Substitutions in a minibinder designed against Nocardioides spermidine synthase

The target is spermidine synthase from Nocardioides.

Target sequence: MWEIVATERAGGFVLRHDGRDQSHVDLDDPTYLAFDYVRRMGDVVDAVGEPGAPLRVVHVGGAGMTLARYVAATRPSSPQIVLEPDAEVTELVRAELPLPRRSGIKVRPVDGRSGVAALRDGQADLLVLDAYDDGLVPADLLTREHFQDVARVLGAGTFLLNLSDRAPFAHTRRVLAGLRESFAQLAMGAEPATLRGRRDGNLMVLASTGPLPLAALRLRAQASAAPYRVLDAALVSDSFGGGVAFAD

Starting binder sequence: DYLIKKLKKFIKQFDIYLKIIKANIKIGNKKQRKKFLALQAKAEYSKKNLKEDQEDYKNNPKKKRMIISSLEDVEILLALVKEEIIKIAKM

In silico complex, binder last:
Amino acid sequence: MWEIVATERAGGFVLRHDGRDQSHVDLDDPTYLAFDYVRRMGDVVDAVGEPGAPLRVVHVGGAGMTLARYVAATRPSSPQIVLEPDAEVTELVRAELPLPRRSGIKVRPVDGRSGVAALRDGQADLLVLDAYDDGLVPADLLTREHFQDVARVLGAGTFLLNLSDRAPFAHTRRVLAGLRESFAQLAMGAEPATLRGRRDGNLMVLASTGPLPLAALRLRAQASAAPYRVLDAALVSDSFGGGVAFAD
Amino acid sequence: DYLIKKLKKFIKQFDIYLKIIKANIKIGNKKQRKKFLALQAKAEYSKKNLKEDQEDYKNNPKKKRMIISSLEDVEILLALVKEEIIKIAKM
Repeated sequence: MWEIVATERAGGFVLRHDGRDQSHVDLDDPTYLAFDYVRRMGDVVDAVGEPGAPLRVVHVGGAGMTLARYVAATRPSSPQIVLEPDAEVTELVRAELPLPRRSGIKVRPVDGRSGVAALRDGQADLLVLDAYDDGLVPADLLTREHFQDVARVLGAGTFLLNLSDRAPFAHTRRVLAGLRESFAQLAMGAEPATLRGRRDGNLMVLASTGPLPLAALRLRAQASAAPYRVLDAALVSDSFGGGVAFAD
Repeated sequence: DYLIKKLKKFIKQFDIYLKIIKANIKIGNKKQRKKFLALQAKAEYSKKNLKEDQEDYKNNPKKKRMIISSLEDVEILLALVKEEIIKIAKM
């Protein structure tokens, strides 16, 4: 059951599904990102392409469209596609968390696997996978075949994946194995405690056939309230190797 | 061991900065105090991570490369913490 709950912050709302918080939306200030992992995704939005310039963005998931609202606010005139198969959540969000006028955000009522396959070559500058079904990223969004379609759609653009895992990172190792087949450059952002195996947490994986903005992301990580690390491709290879790619 | 020596040095440097931060919390105005409390939390978390790196290296020397990379980030963070102390104190 989808529901929207006001927070103590004026203008702040939480979108819940079956009692679990999925998104936070600030209708008064779309640049306020309440969840830390969403702030880290905002750092990626800020770092790709020319600062402040429009981006063509495809979102897979991200229920309250929090990141899409962030893009619309920080990069005006950005064309954005949100792939969301659940029409009920889309109708609820449109009614109770209205999108800004001329936001550039178009919602397509399709699943991520089919939705990405239908997109044209080189259609996006940034593709964001922030999708969870029953606490897990849908399996069909993590296969080597899906990543081939993602790479096709991006060309030289950036793929941003929100994963959740814990040491010894067996699931993440398999995802990275598939990504390496389609993307020359990988990076990962995570909290130090997660990397050490002290707790589970978000692993922000970046992938591209071109360069990744690691220097800018490291500066943002250092400025954040909580310690956060950005690992380059060599360290990702050394620390997260040995997986067998998921396949369709 | 050079890595152990460097870990100890950085922990000591966080201790120095934390002492300064705590002193400034006592004497700062409301705005300064809020910012110093946030900086204190960041420095204490980073110090805790260094202590965990010490224990991890002691128990598993194969983690050396990850810890070296972590220390590169910490060196930058120490410089930023120092700069931030100065900025907040001048507010």

All structures and binding outcomes described here are computed predictions, not measurements.

The predicted effect of Lys42→Phe on binding, judged against the starting design, is a large reduction. Lys42, on binder helix 2, hydrogen bonds to the backbone of target Gln222 and Ser224. A phenyl ring cannot donate these bonds, which may explain why the candidate has no reliable bound arrangement. The starting sequence remains the working design.

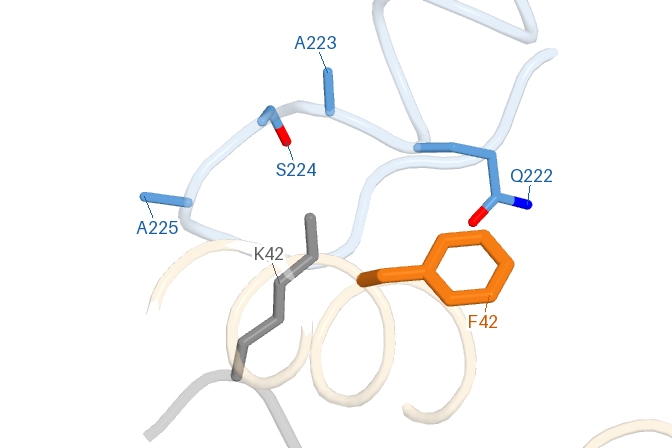
Lys42→Phe is overlaid on the earlier pose near target Gln222 and Ser224, with the old side chain gray, the new one orange and target residues blue. The close-ups each come from a single predicted structure, whose polar contacts are dashed; the text goes by what most predictions agree on, which may be fewer bonds.

One would expect the Ser46→Asp/Arg65→Thr candidate to bind more weakly than the working design. Ser46 on helix 2 has no persistent target contact, whereas Arg65 on helix 3 lies against target Leu235 and forms a salt bridge with target Asp238. Threonine lacks that reach and charge, but the candidate's placement is uncertain and neither substitution is tested alone. Both are dropped.

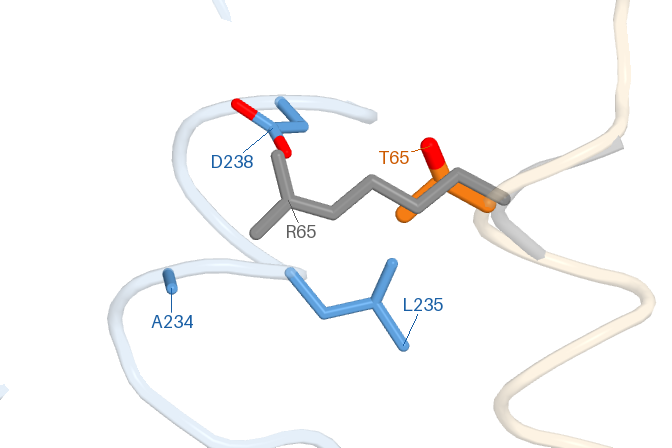
Arg65→Thr is shown with target Ala234, Leu235 and Asp238.

The computed change in binding for Lys42→Val/Tyr45→Trp is a large decrease. Valine removes the amine that bonds to the target backbone, while tryptophan enlarges the helix 2 ring that rests on target Pro227. No dependable pose emerges, consistent with a need for Lys42, although the bulkier ring could also contribute. The pair is discarded.

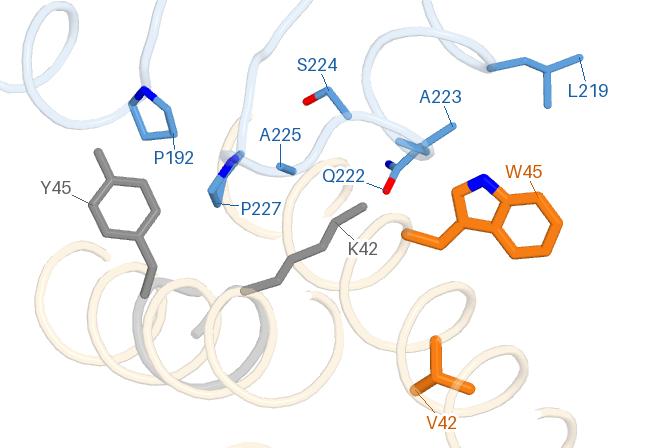
Lys42→Val/Tyr45→Trp is overlaid on the earlier pose near target Gln222, Ser224 and Pro227.

The modelled effect of Asn49→Ser on binding is roughly neutral. Asn49 on helix 2 contacts target Pro192 and hydrogen bonds to target Arg196. The shorter serine only grazes Arg196, while binder Glu52 gains packing against target Arg198. A small polar residue thus seems tolerable here, but the working design keeps Asn49.

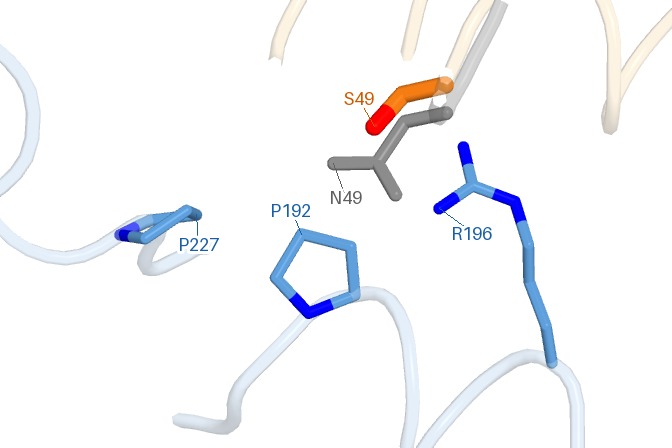
Asn49→Ser is shown with target Pro192, Arg196 and Pro227.

The Ser46→Leu/Asp53→Phe candidate is expected to bind much more weakly than the working design. Asp53 on helix 2 forms a salt bridge with target Arg196 that phenylalanine cannot replace, and leucine adds hydrophobic bulk where serine had no lasting contact. Either could account for the poorly defined complex, and neither is kept.

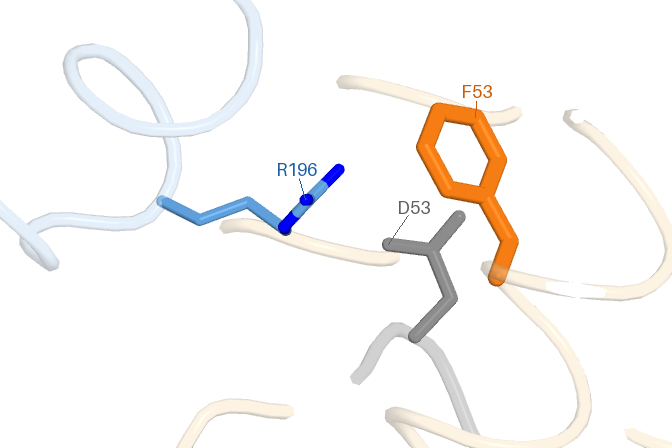
Asp53→Phe is shown with target Arg196.

For Asp53→Trp/Arg65→Asn, predicted binding shows a large decrease. The substitutions remove the charges that pair with target Arg196 and Asp238, respectively, and the binder can no longer be placed with confidence. Losing salt bridges on both contacting helices is a plausible cause. The working design is unchanged.

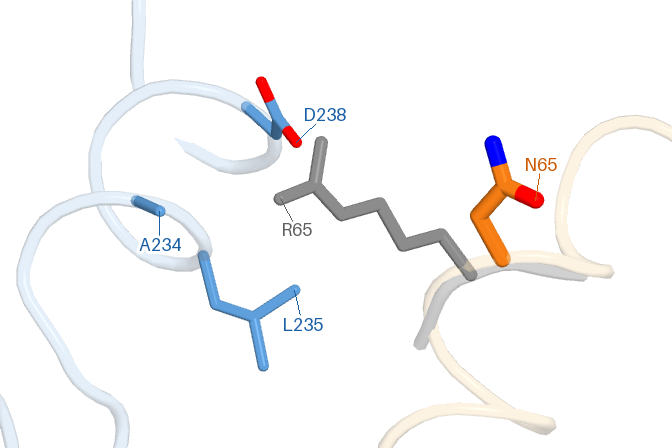
Arg65→Asn is overlaid on the earlier pose near target Leu235 and Asp238.

The computed effect of Asn49→Phe/Met66→Val on binding is a large reduction. Phenylalanine puts a bulky ring where asparagine bonded to target Arg196. On helix 3, the short, branched valine may fail to reach target Leu231 and Leu235 as Met66 does. Without a trustworthy pose these explanations remain tentative, and the pair is set aside.

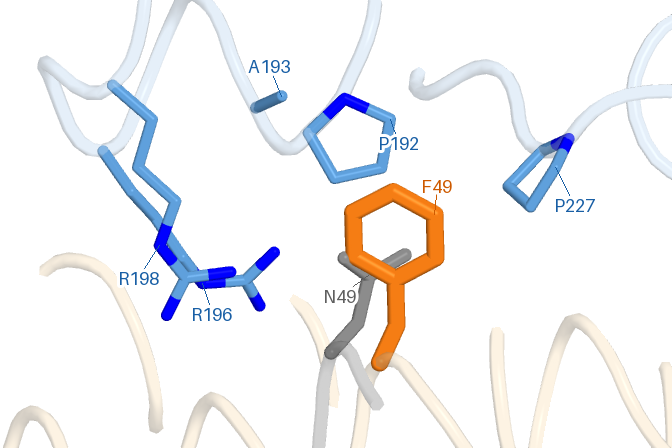
Asn49→Phe is shown with target Pro192, Arg196 and Pro227.

One would expect Arg65→His/Met66→Leu to make binding far weaker. The original residues together cover target Leu231, Leu235 and Asp238, whereas the candidate has no well-defined position on the target. Histidine is shorter than arginine and mostly uncharged, and leucine is less flexible than methionine, so this patch may favor long, adaptable side chains. Both originals stay.

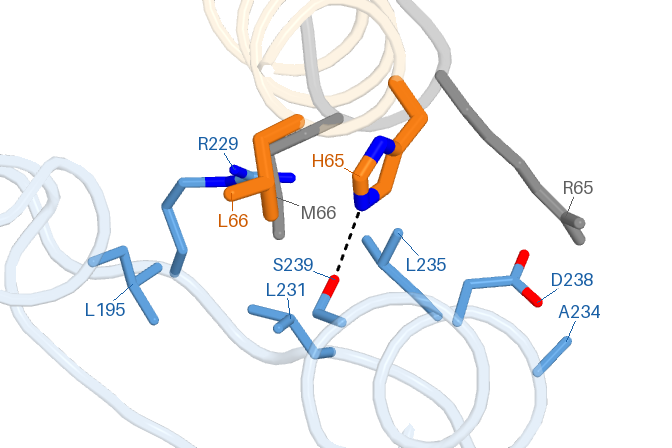
Arg65→His/Met66→Leu is shown with target Leu231, Leu235 and Asp238.

The predicted change in binding for Asp53→Glu is a large increase. Glutamate keeps the charge and adds a methylene group, yet it gives up the salt bridge to target Arg196 and only brushes target Arg229. Elsewhere, binder Glu52 now pairs with Arg196, and target Arg218 gains a salt bridge with binder Glu72 and a backbone hydrogen bond with binder Ser69. Binder Asn49 loses some contact with Arg196, and binder Asp73 loses a backbone hydrogen bond with target Gln222. The benefit probably comes from this wider rearrangement. This candidate becomes the working design.

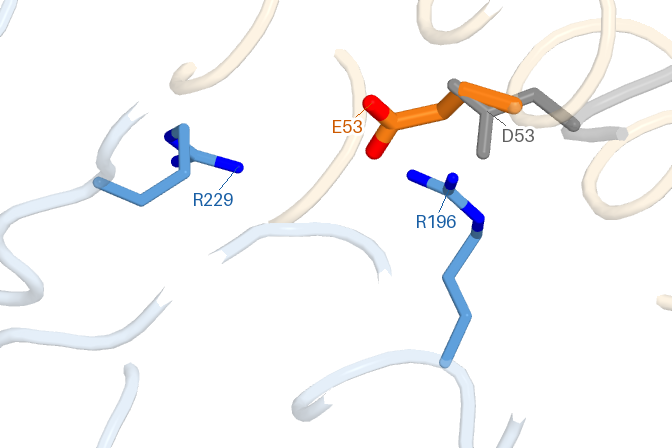
Asp53→Glu is shown with target Arg196 and Arg229.

Judged against the new working design, the modelled effect of Lys42→Tyr/Ser69→Asp on binding is a large reduction. Lys42 here bonds to the backbone of target Gln222, Ala223 and Ser224, and Ser69 on helix 3 bonds to target Arg218 and Arg229. The candidate finds no convincing pose and is dropped. The result fits the other replacements of Lys42, though aspartate may also be a poor match for the serine's site.

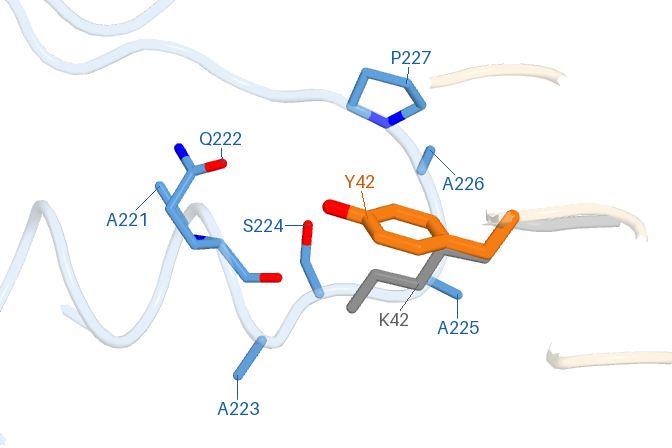
Lys42→Tyr is overlaid on the earlier pose near target Gln222, Ala223, Ser224 and Ala225.

The Asn49→Tyr/Asp73→Leu candidate is expected to bind far more weakly. Asp73 on helix 3 forms salt bridges with target Arg218 and Arg229, which leucine cannot make, and tyrosine again introduces a large ring beside target Pro192 and Arg196. Lost charge pairing, crowding or both may explain the uncertain placement. Neither substitution is carried forward.

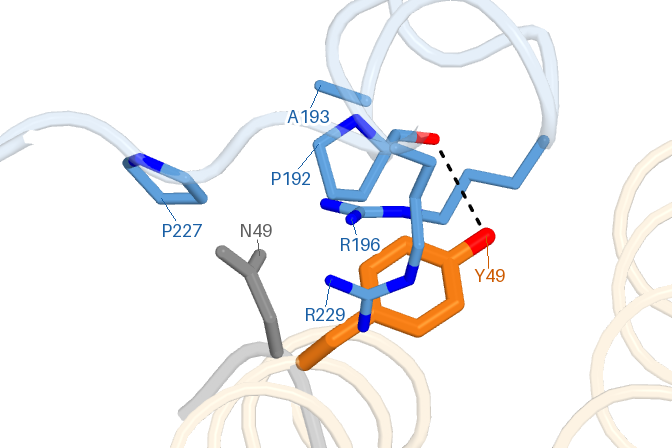
Asn49→Tyr is shown with target Pro192, Arg196 and Pro227.

For Lys5→Glu, the computed change in binding is essentially none. Position 5 lies on binder helix 1 and makes no sustained target contact with either side chain, which probably explains why the charge reversal is tolerated. The working design retains Lys5.

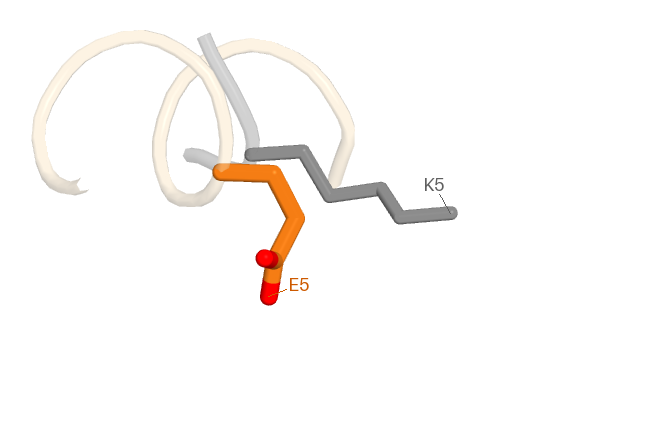
Lys5→Glu is shown, with no target residue near enough to draw.

The predicted effect of Ser69→Glu on binding is a large reduction. An acid might seem suited to serine's partners, target Arg218 and Arg229, but glutamate loses those hydrogen bonds and sits near the like charge of target Asp232. Binder Glu72 and Asp73 also lose their salt bridges to Arg218. Repulsion and the disrupted network appear to outweigh new packing along helix 2, and Ser69 stays.

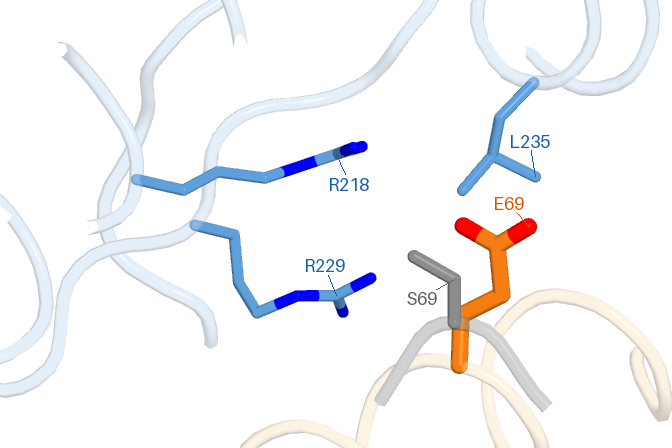
Ser69→Glu is shown with target Arg218, Arg229 and Leu235.

One would expect the Ala41→Lys/Ile76→Leu candidate to bind more tightly than the working design. Position 41 on helix 2 has no stable target contact before or after, and Leu76 on helix 3 rests against target Gln222 as isoleucine did. Binder Tyr45, Asn49 and Glu52 gain packing with target Ala226, Pro227 and Arg198, respectively, while salt bridges to target Asp238 and Arg218 and a backbone hydrogen bond with Arg218 are lost. Closer seating of helix 2 may be responsible, but neither substitution can be credited alone. Both enter the working design.

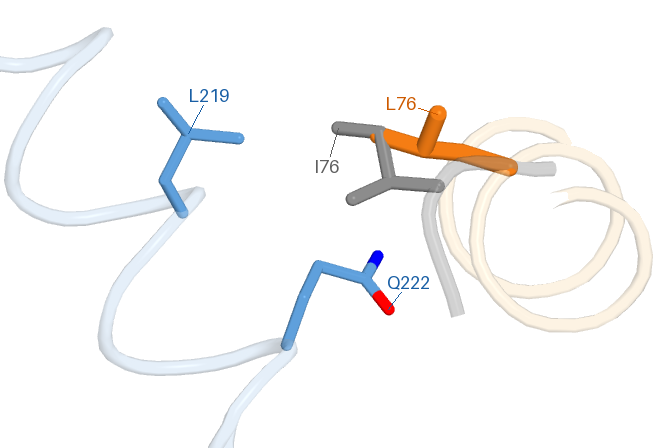
Ile76→Leu is shown with target Leu219 and Gln222.

The modelled change in binding for Leu3→Ile/Leu77→Ala is an increase. Position 3 on helix 1 has no regular target contact in either form, and position 77 on helix 3 only skims target Gln222 in both, so their own contacts do not explain the result. An indirect adjustment is possible, since binder Leu76 now reaches target Leu219, and binder Asp73 pairs with target Arg218 and exchanges a backbone hydrogen bond with Gln222 for packing. Both substitutions are kept.

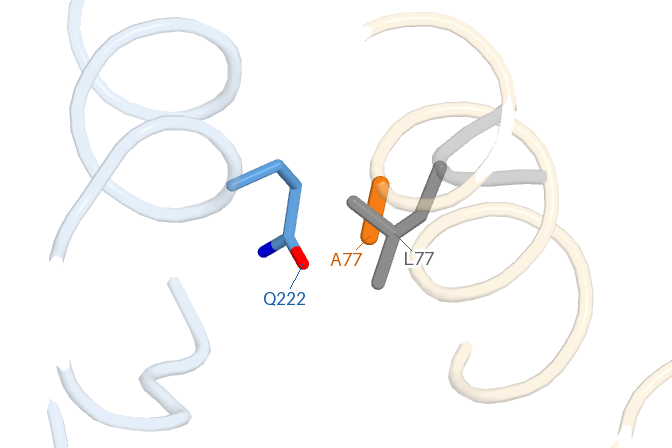
Leu77→Ala is shown with target Gln222.

The best design overall carries Leu3→Ile/Ala41→Lys/Asp53→Glu/Ile76→Leu/Leu77→Ala. It is predicted to bind far better than the starting design, with a confidently modelled interface.

Final binder sequence: DYIIKKLKKFIKQFDIYLKIIKANIKIGNKKQRKKFLALQKKAEYSKKNLKEEQEDYKNNPKKKRMIISSLEDVELALALVKEEIIKIAKM

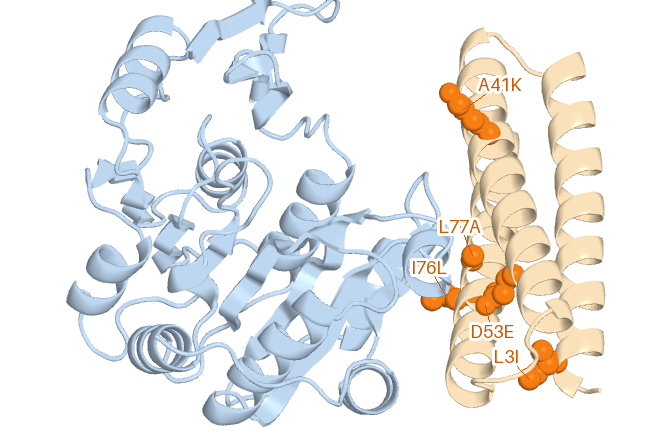
The final complex is shown with the target pale blue, the binder pale orange and side chains that differ from the start as orange spheres.

The predictions favor a binder that engages this target through helices 2 and 3. On helix 2, they favor a lysine at 42 to bond to the backbone of target Gln222 and Ser224, Tyr45 against target Ala226 and Pro227, and a small polar residue at 49. Acids at 52, 55 and 56 complement the patch formed by target Arg196 and Arg198. Glutamate at 53, which finally lies against Arg196, is the only substitution shown to help on its own.

On helix 3, the favored design has long side chains at 65 and 66 over target Leu231, Leu235 and Asp238, a compact serine at 69 bonding to target Arg229, and an acid at 73 pairing with target Arg218 and Arg229. Leucines at 76 and 80 cover target Leu219 and Gln222. The predictions argue most directly against phenylalanine at 42 and glutamate at 69. Aromatic residues at 49 or 53 and replacements of Tyr45, Arg65, Met66 or Asp73 also appear unfavorable, although that evidence comes only from paired substitutions.